Designing a minibinder against a bacterial PAS domain-containing protein

The target is a bacterial PAS domain-containing protein, and the sequence used here may be just one domain of it. The site runs along an exposed strand and its neighboring loops, where aromatic side chains lie among several arginines. All structures and outcomes here are computed predictions, with no laboratory measurement behind them.

Target sequence: MADDHEADRIRAQARHLLRDGTIGNTLVATSGHIDAPIAVRAPDGRLHSWFVPVTVGNQLAGFFQFQREGTYMRFSSFARRPGELAGCPAAADWLDPDRIRTHAEVRRRSDETSGTPFLTYDRTPDRLVWAVPLTDAHGGVRLVFVVGETVYAPPPEGTYD

Starting binder, 72 residues: MLDIDDDENVLVEFEDEYGFFLNDEVPGKNLKEFVSRIVRNYDLEEVEPFPDAYHIYNDDSGTSIEIEKVER

At the start, the binder's second strand pairs with the target's, through backbone hydrogen bonds from binder Asn23 and Glu25 to target Ser77 and Phe75. Binder Glu15, Asp16 and Glu17 form salt bridges with target Arg80, Arg127 and Arg123, respectively, and the binder's first helix lies against the target loop from Asp122 to Arg127. Every edit below is to the binder, and each design is built on the running best and compared with it.

Under Asn23 to Arg, the predicted interface becomes neither stronger nor weaker. The backbone pairing with target Ser77 survives, while hydrogen bonds to the backbone of target Ala79 and Arg80 give way to packing on Pro82. The exchange appears roughly even, and the edit is not kept.

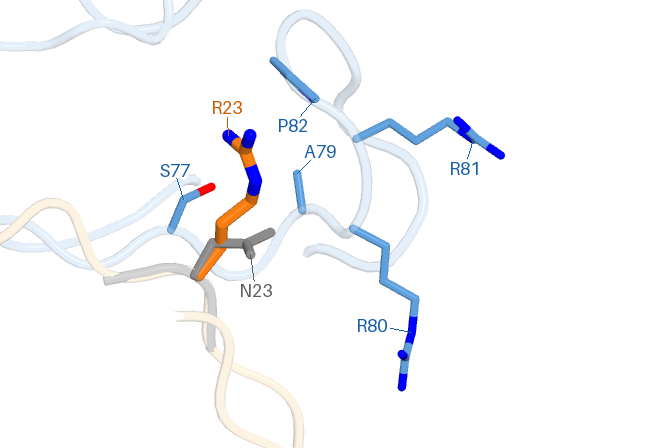
Asn23 to Arg beside target Ser77, Ala79, Arg80 and Pro82, with the old side chain gray, the new one orange and target residues blue. These views use one predicted model apiece and draw its polar contacts as dashes; the description keeps to bonds found in a majority of the models.

The variant with Asp16 to Tyr and Glu17 to Met is predicted to be less able to bind the target. Both first-strand Asp16 and loop residue Glu17 were paired with target arginines, which neutral replacements cannot match in charge. That may explain the loss, but the variant has no reliable modelled placement to inspect. The starting design stays.

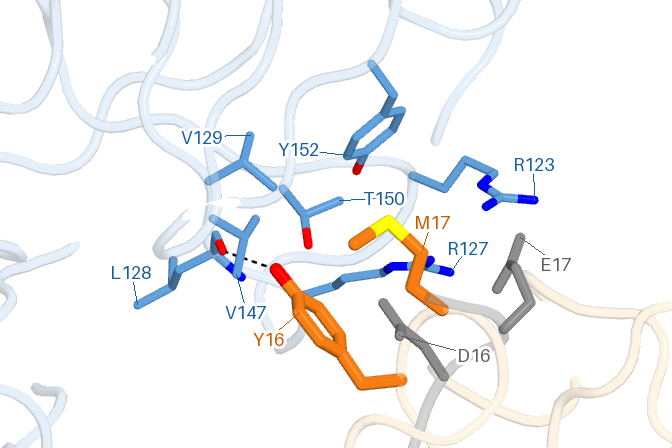
Asp16 to Tyr and Glu17 to Met, with target Arg123, Arg127 and Tyr152.

Our model estimates that Glu17 to Gly leaves binding about the same. Glycine gives up the salt bridge to target Arg123 and makes no lasting contact. That bridge therefore looks dispensable, which points to Tyr16 or the added Met17 side chain as the trouble in the previous design. Glu17 stays.

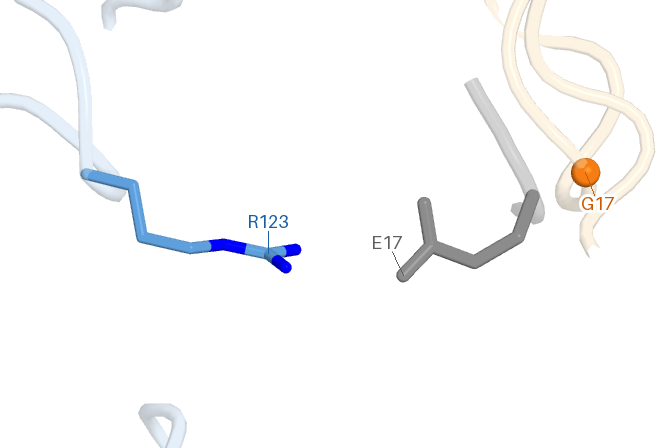
Glu17 to Gly, with target Arg123.

The binder with Arg37 to Leu is a stronger predicted hit than the running best. This helix arginine lay against target Pro125 and Asp161 and formed a salt bridge with Asp126, whereas leucine only grazes Thr124 and Pro125. Elsewhere, binder Phe21 gains packing on target Ala79, but binder Asp24 now sits near the like-charged target Asp126. These contacts do not readily explain the gain. Leu37 is carried forward.

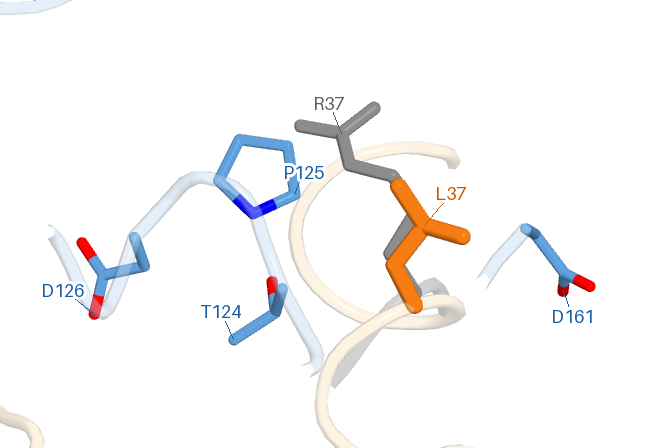
Arg37 to Leu, with target Thr124, Pro125, Asp126 and Asp161.

With Asn9 to Lys, Tyr18 to Leu, Phe34 to Met and Asp43 to Lys introduced, the predicted affinity rises. Lys9 preserves the first strand's hydrogen bond to the backbone of target Thr22. In the loop, Leu18 settles against target Tyr152, which the tyrosine only brushed in the running best. On the helix, Met34 keeps the contact with target Asp126 but loses Arg74, while loop position 43 makes no steady contact either way. Better nonpolar fit at position 18 is plausible, though no edit is isolated. All four are kept.

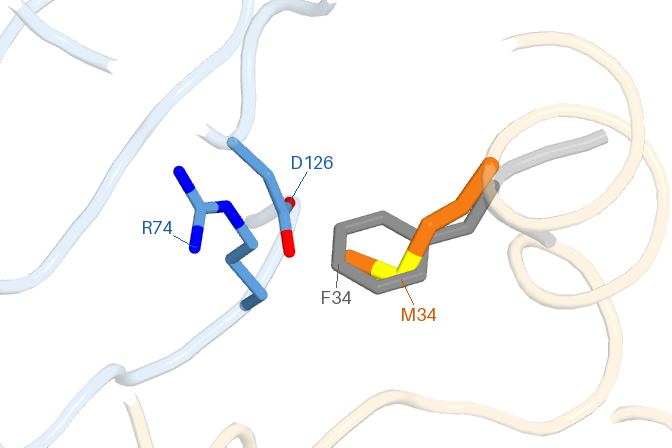
Phe34 to Met, with target Arg74 and Asp126.

With Asn23 to Glu and Val26 to Ile, the binder's modelled hold on the target loosens. Glu23 still pairs with target Ser77 but loses the hydrogen bonds to the Ala79 and Arg80 backbone. Farther along the strand, Ile26 packs on target Arg74, which valine hardly reached. A carboxylate cannot donate hydrogen bonds as an amide does, which may be the cost, although the edits are not separated. Neither is kept.

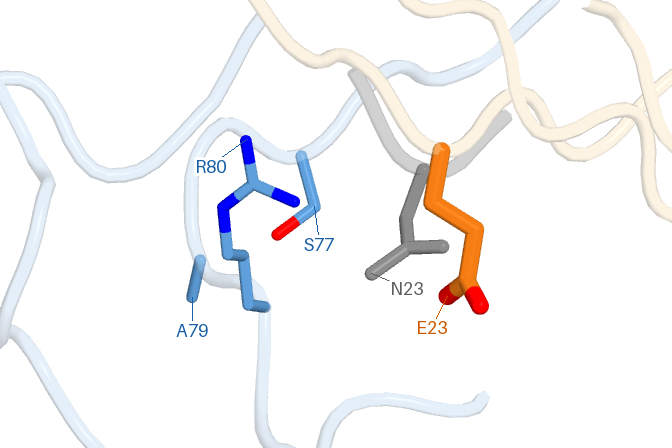
Asn23 to Glu, with target Ser77, Ala79 and Arg80.

Under Phe14 to Trp and Leu37 to Arg, the interface is expected to stay about as strong. The larger ring on the first strand extends its contact from target Arg127 to Thr124 and Asp126, and Arg37 recovers its salt bridge with Asp126. However, binder Glu17 loses its bridge and Asn23 its bond to the target Arg80 backbone. Gains and losses may cancel, and the running best stands.

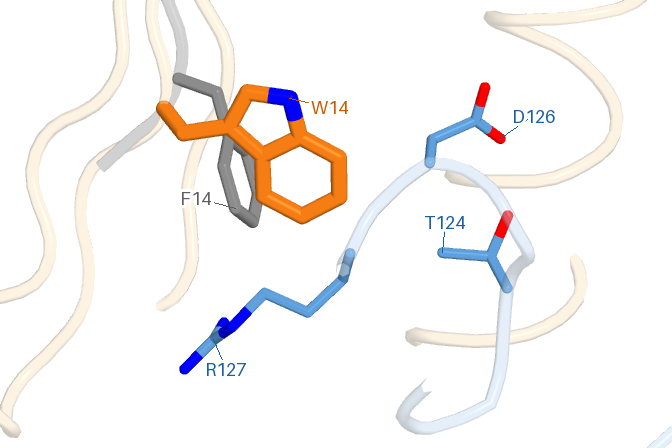
Phe14 to Trp, with target Thr124, Asp126 and Arg127.

The variant with Gly19 to Arg, Asn23 to Asp and Tyr42 to His is expected to be far less able to bind. It cannot be placed reliably, so only the old contacts offer clues. Gly19 lay near target Arg80, where another arginine could be repelled. Asp23, like glutamate, lacks a side-chain hydrogen-bond donor, and Tyr42 tied the helix to target Asp122, Arg123 and Thr124. Any of the changes could contribute, and all are dropped.

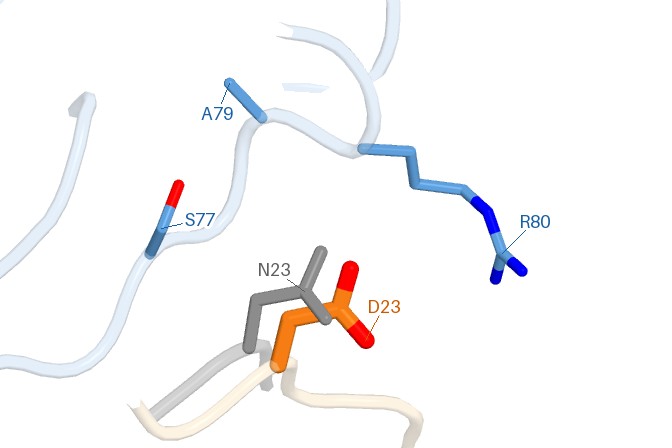
Asn23 to Asp, with target Ser77, Ala79 and Arg80.

Our model estimates that Phe20 to Asp greatly diminishes binding. This second-strand ring rested on target Phe78, Arg127 and Val147. Aspartate forms a salt bridge with Arg127 but leaves the two nonpolar residues, and binder Phe14 and Glu15 also lose contacts. A new charge pair apparently cannot make up for placing a carboxylate by this largely nonpolar patch. Phe20 stays.

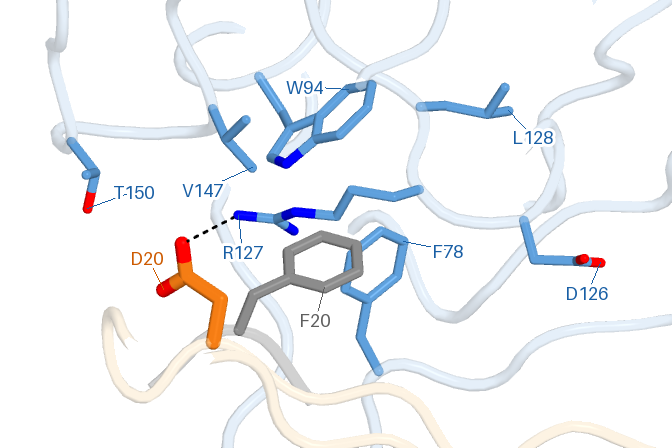
Phe20 to Asp, with target Phe78, Arg127 and Val147.

The binder with Lys9 to Glu, Glu17 to Ser, Leu22 to Phe and Pro27 to Phe is a much weaker predicted hit, with no trustworthy placement. On the second strand, Leu22 fitted against target Phe63, Ser76 and Phe78, and Pro27 against Tyr72, so bulky rings may crowd those spots. Lys9 bonded to target Thr22, and the Glu17 bridge has already looked expendable. The cause remains unresolved, and nothing is kept.

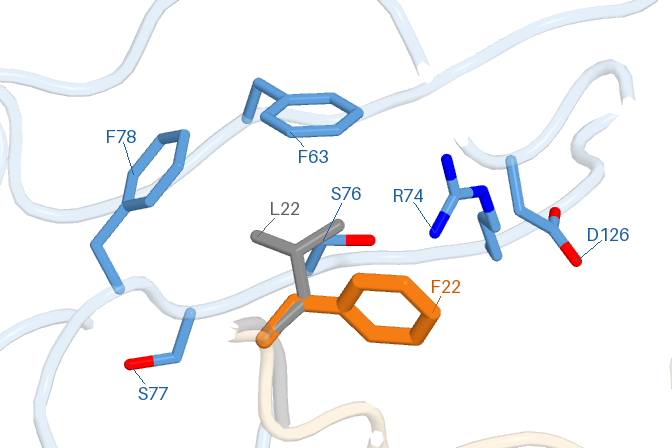
Leu22 to Phe, with target Phe63, Ser76 and Phe78.

With Asn23 to Arg and Leu37 to Arg introduced, the computed affinity rises. Arg23 keeps the pairing with target Ser77 but not asparagine's other hydrogen bonds. Arg37 bridges to target Asp126, and binder Asp24 is no longer close to that like charge. Better charge matching may help, yet Arg23 was neutral earlier and removing Arg37 was once a gain, so the benefit seems to depend on the surrounding sequence. Both are carried forward.

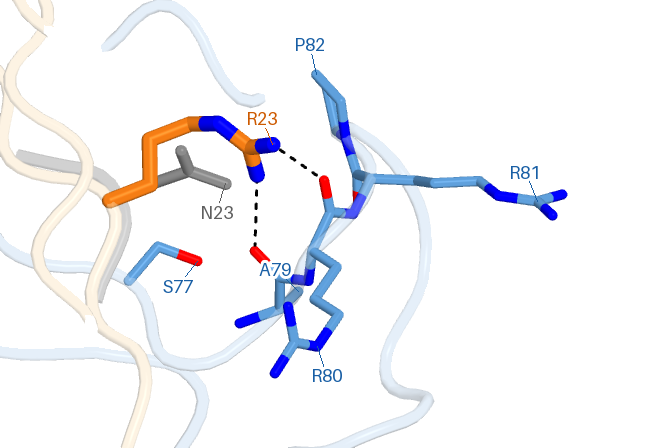
Asn23 to Arg, with target Ser77, Ala79, Arg80 and Pro82.

With Leu18 to Ala, Phe20 to Ala and Leu22 to Val, the modelled hold loosens sharply. Ala18 loses target Tyr152, Ala20 loses Val147 and Thr150 and scarcely meets Arg127, and Val22 no longer packs on Phe63, Ser76 or Phe78. Shrinking these side chains together probably strips away the nonpolar heart of the interface. The larger residues stay.

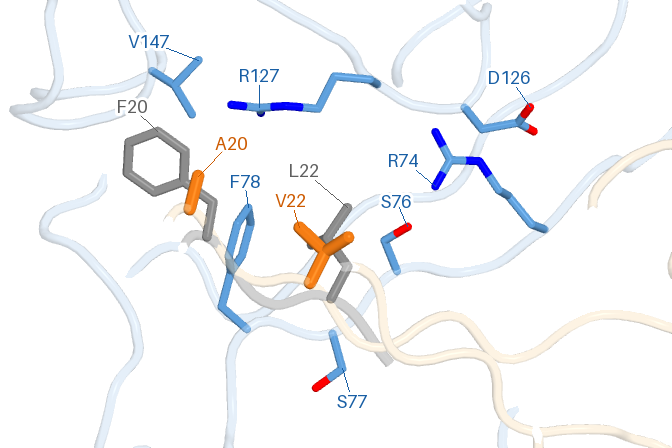
Leu22 to Val and Phe20 to Ala, with target Ser76, Phe78, Arg127 and Val147.

Under Phe14 to Trp, Asp24 to Ser and Asp59 to Ala, the predicted interface becomes stronger. Trp14 again spreads across target Thr124, Asp126 and Arg127. On the pairing strand, Ser24 gives up the salt bridge to target Arg74 but preserves the hydrogen bond to Ser76. Loop position 59 has no steady contact, and binder Tyr42 gains a hydrogen bond to target Arg123. Wider ring contact and less negative charge near target Asp126 may both help, though neither is tested alone. This becomes the running best.

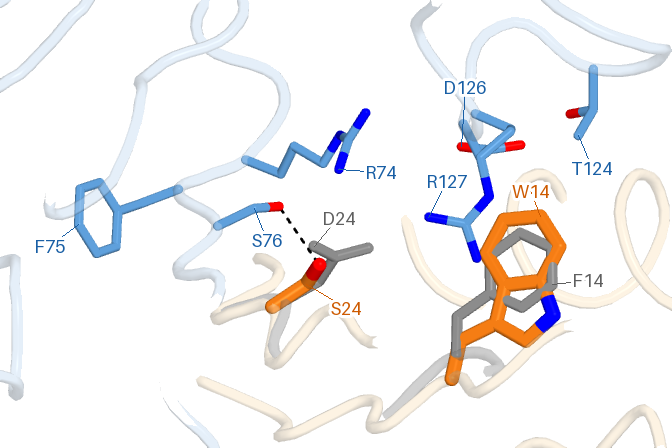
Phe14 to Trp and Asp24 to Ser, with target Arg74, Ser76, Thr124, Asp126 and Arg127.

The variant with Phe21 to Gln, Arg23 to Lys, Ile38 to His and Asn41 to Trp is predicted to bind less well. Gln21 loses the ring's packing on target Ala79 and Arg80, and Lys23 bonds to their backbone but leaves Pro82. On the helix, His38 adds a hydrogen bond to target Asp126, and Trp41 reaches Thr124 and Tyr160. Those additions may not offset the lost strand packing and the broken bridge from binder Glu15 to target Arg80. The edits are dropped.

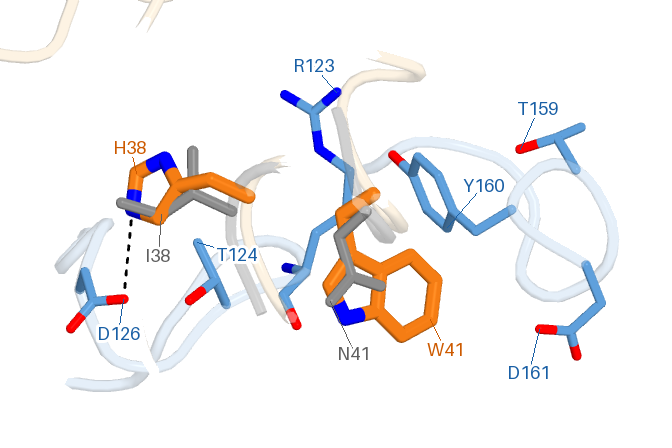
Asn41 to Trp and Ile38 to His, with target Arg123, Thr124, Asp126 and Tyr160.

Our model estimates that Phe20 to Met, Phe21 to Leu, Leu22 to Val and Asn30 to Asp together diminish binding. Met20 touches target Phe78 and Val147 but loses Thr150, Tyr152 and the backbone bond to Arg127. Leu21 makes only glancing contact, and Val22 keeps target Phe78 but not Phe63. On the helix, Asp30 loses the amide's hydrogen bonds to the backbone of target Tyr72 and Met73. Staying nonpolar along the strand is seemingly not enough, though the blame cannot be divided. None is kept.

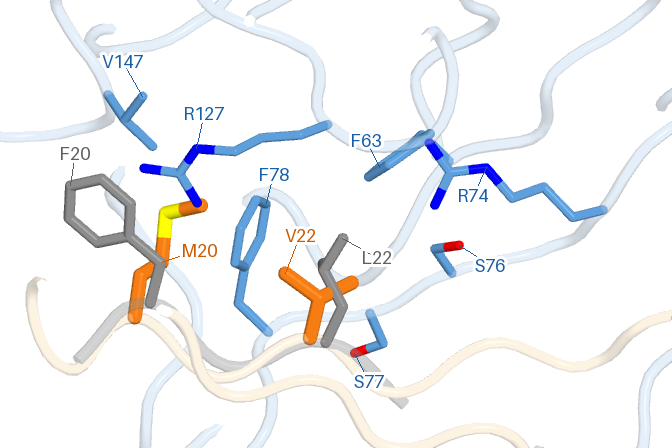
Leu22 to Val and Phe20 to Met, with target Phe63, Phe78, Arg127 and Val147.

The binder with Phe20 to Asp, Glu33 to Ala and Asn41 to Gly is a far weaker predicted hit. Asp20 only skims target Arg127, Val147 and Thr150. Position 33 has no steady contact, while Gly41 loses the hydrogen bond to the target Arg123 backbone and may destabilize the helix. Asp20 is the leading suspect, given its earlier result alone. The running best stands.

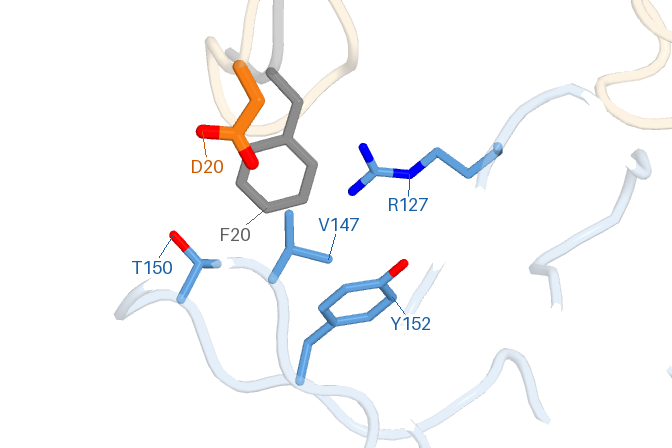
Phe20 to Asp, with target Arg127, Val147, Thr150 and Tyr152.

With Trp14 to Phe, Phe20 to Asn, Ser24 to Thr and Asn41 to Ala introduced, the predicted affinity holds about steady. Phe14 touches only target Arg127. Asn20 retains the backbone bond to Arg127 and the packing on Val147, Thr24 adds packing on target Arg74 and Ser76, and Ala41 rests on Arg123 and Thr124. Position 20 can thus do without a ring in this setting, suggesting that aspartate's charge is much of its problem. The edits are not adopted.

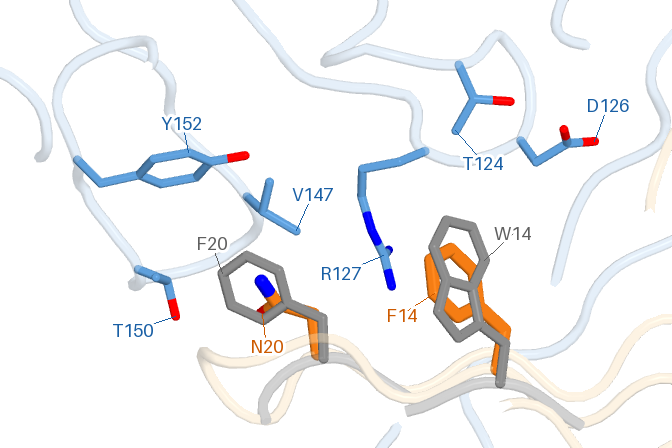
Phe20 to Asn and Trp14 to Phe, with target Thr124, Asp126, Arg127 and Val147.

With Phe20 to Asp and Asn41 to Gly, the modelled hold loosens greatly. Asp20 again has little contact with its target patch, and Gly41 hardly reaches target Arg123. Glu33 is intact here, so the earlier large loss did not require its removal. Neither edit is kept.

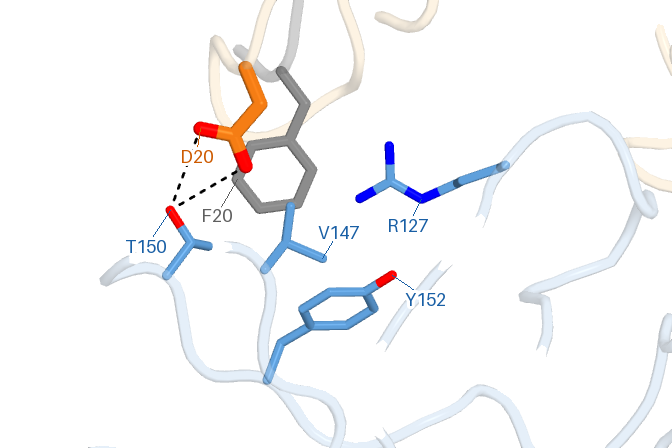
Phe20 to Asp, with target Arg127, Val147, Thr150 and Tyr152.

The overall best is the design that introduced Trp14, Ser24 and Ala59. It also carries Lys9, Leu18, Arg23, Met34 and Lys43, with Arg37 restored. It is predicted to bind far better than the start, and its interface is modelled with confidence.

Final binder: MLDIDDDEKVLVEWEDELGFFLRSEVPGKNLKEMVSRIVRNYKLEEVEPFPDAYHIYNADSGTSIEIEKVER

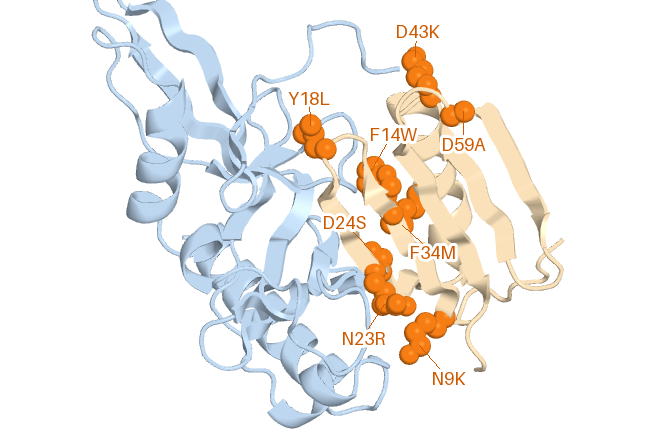
The final complex, with the target pale blue, the binder pale orange and side chains that differ from the start as orange spheres.

The predictions favor a binder whose strand pairs with target Phe75 and Ser77 through positions 25 and 23, supported by sizeable nonpolar side chains. These are Leu18 on target Tyr152, Phe20 on Val147, Thr150 and Tyr152, Phe21 on Ala79 and Arg80, and Leu22 on Phe63 and Phe78. Around them, the favored design has an aromatic ring at 14, acids at 15 and 16 facing target arginines, and a small hydroxyl side chain at 24 for target Ser76. On the helix, Asn30 and Tyr42 supply hydrogen bonds, while the value of arginine at 37, as at 23, depends on context.

The clearest thing to avoid is aspartate at binder position 20, although neutral asparagine is tolerated in one combination. Acids at 23, shrinking the nonpolar strand residues, bulky rings at 22 and 27, and glycine at 41 also accompany predicted losses, but only within groups of edits. Despite the target's many arginines, the predictions favor preserving packing and hydrogen bonds over adding negative charge.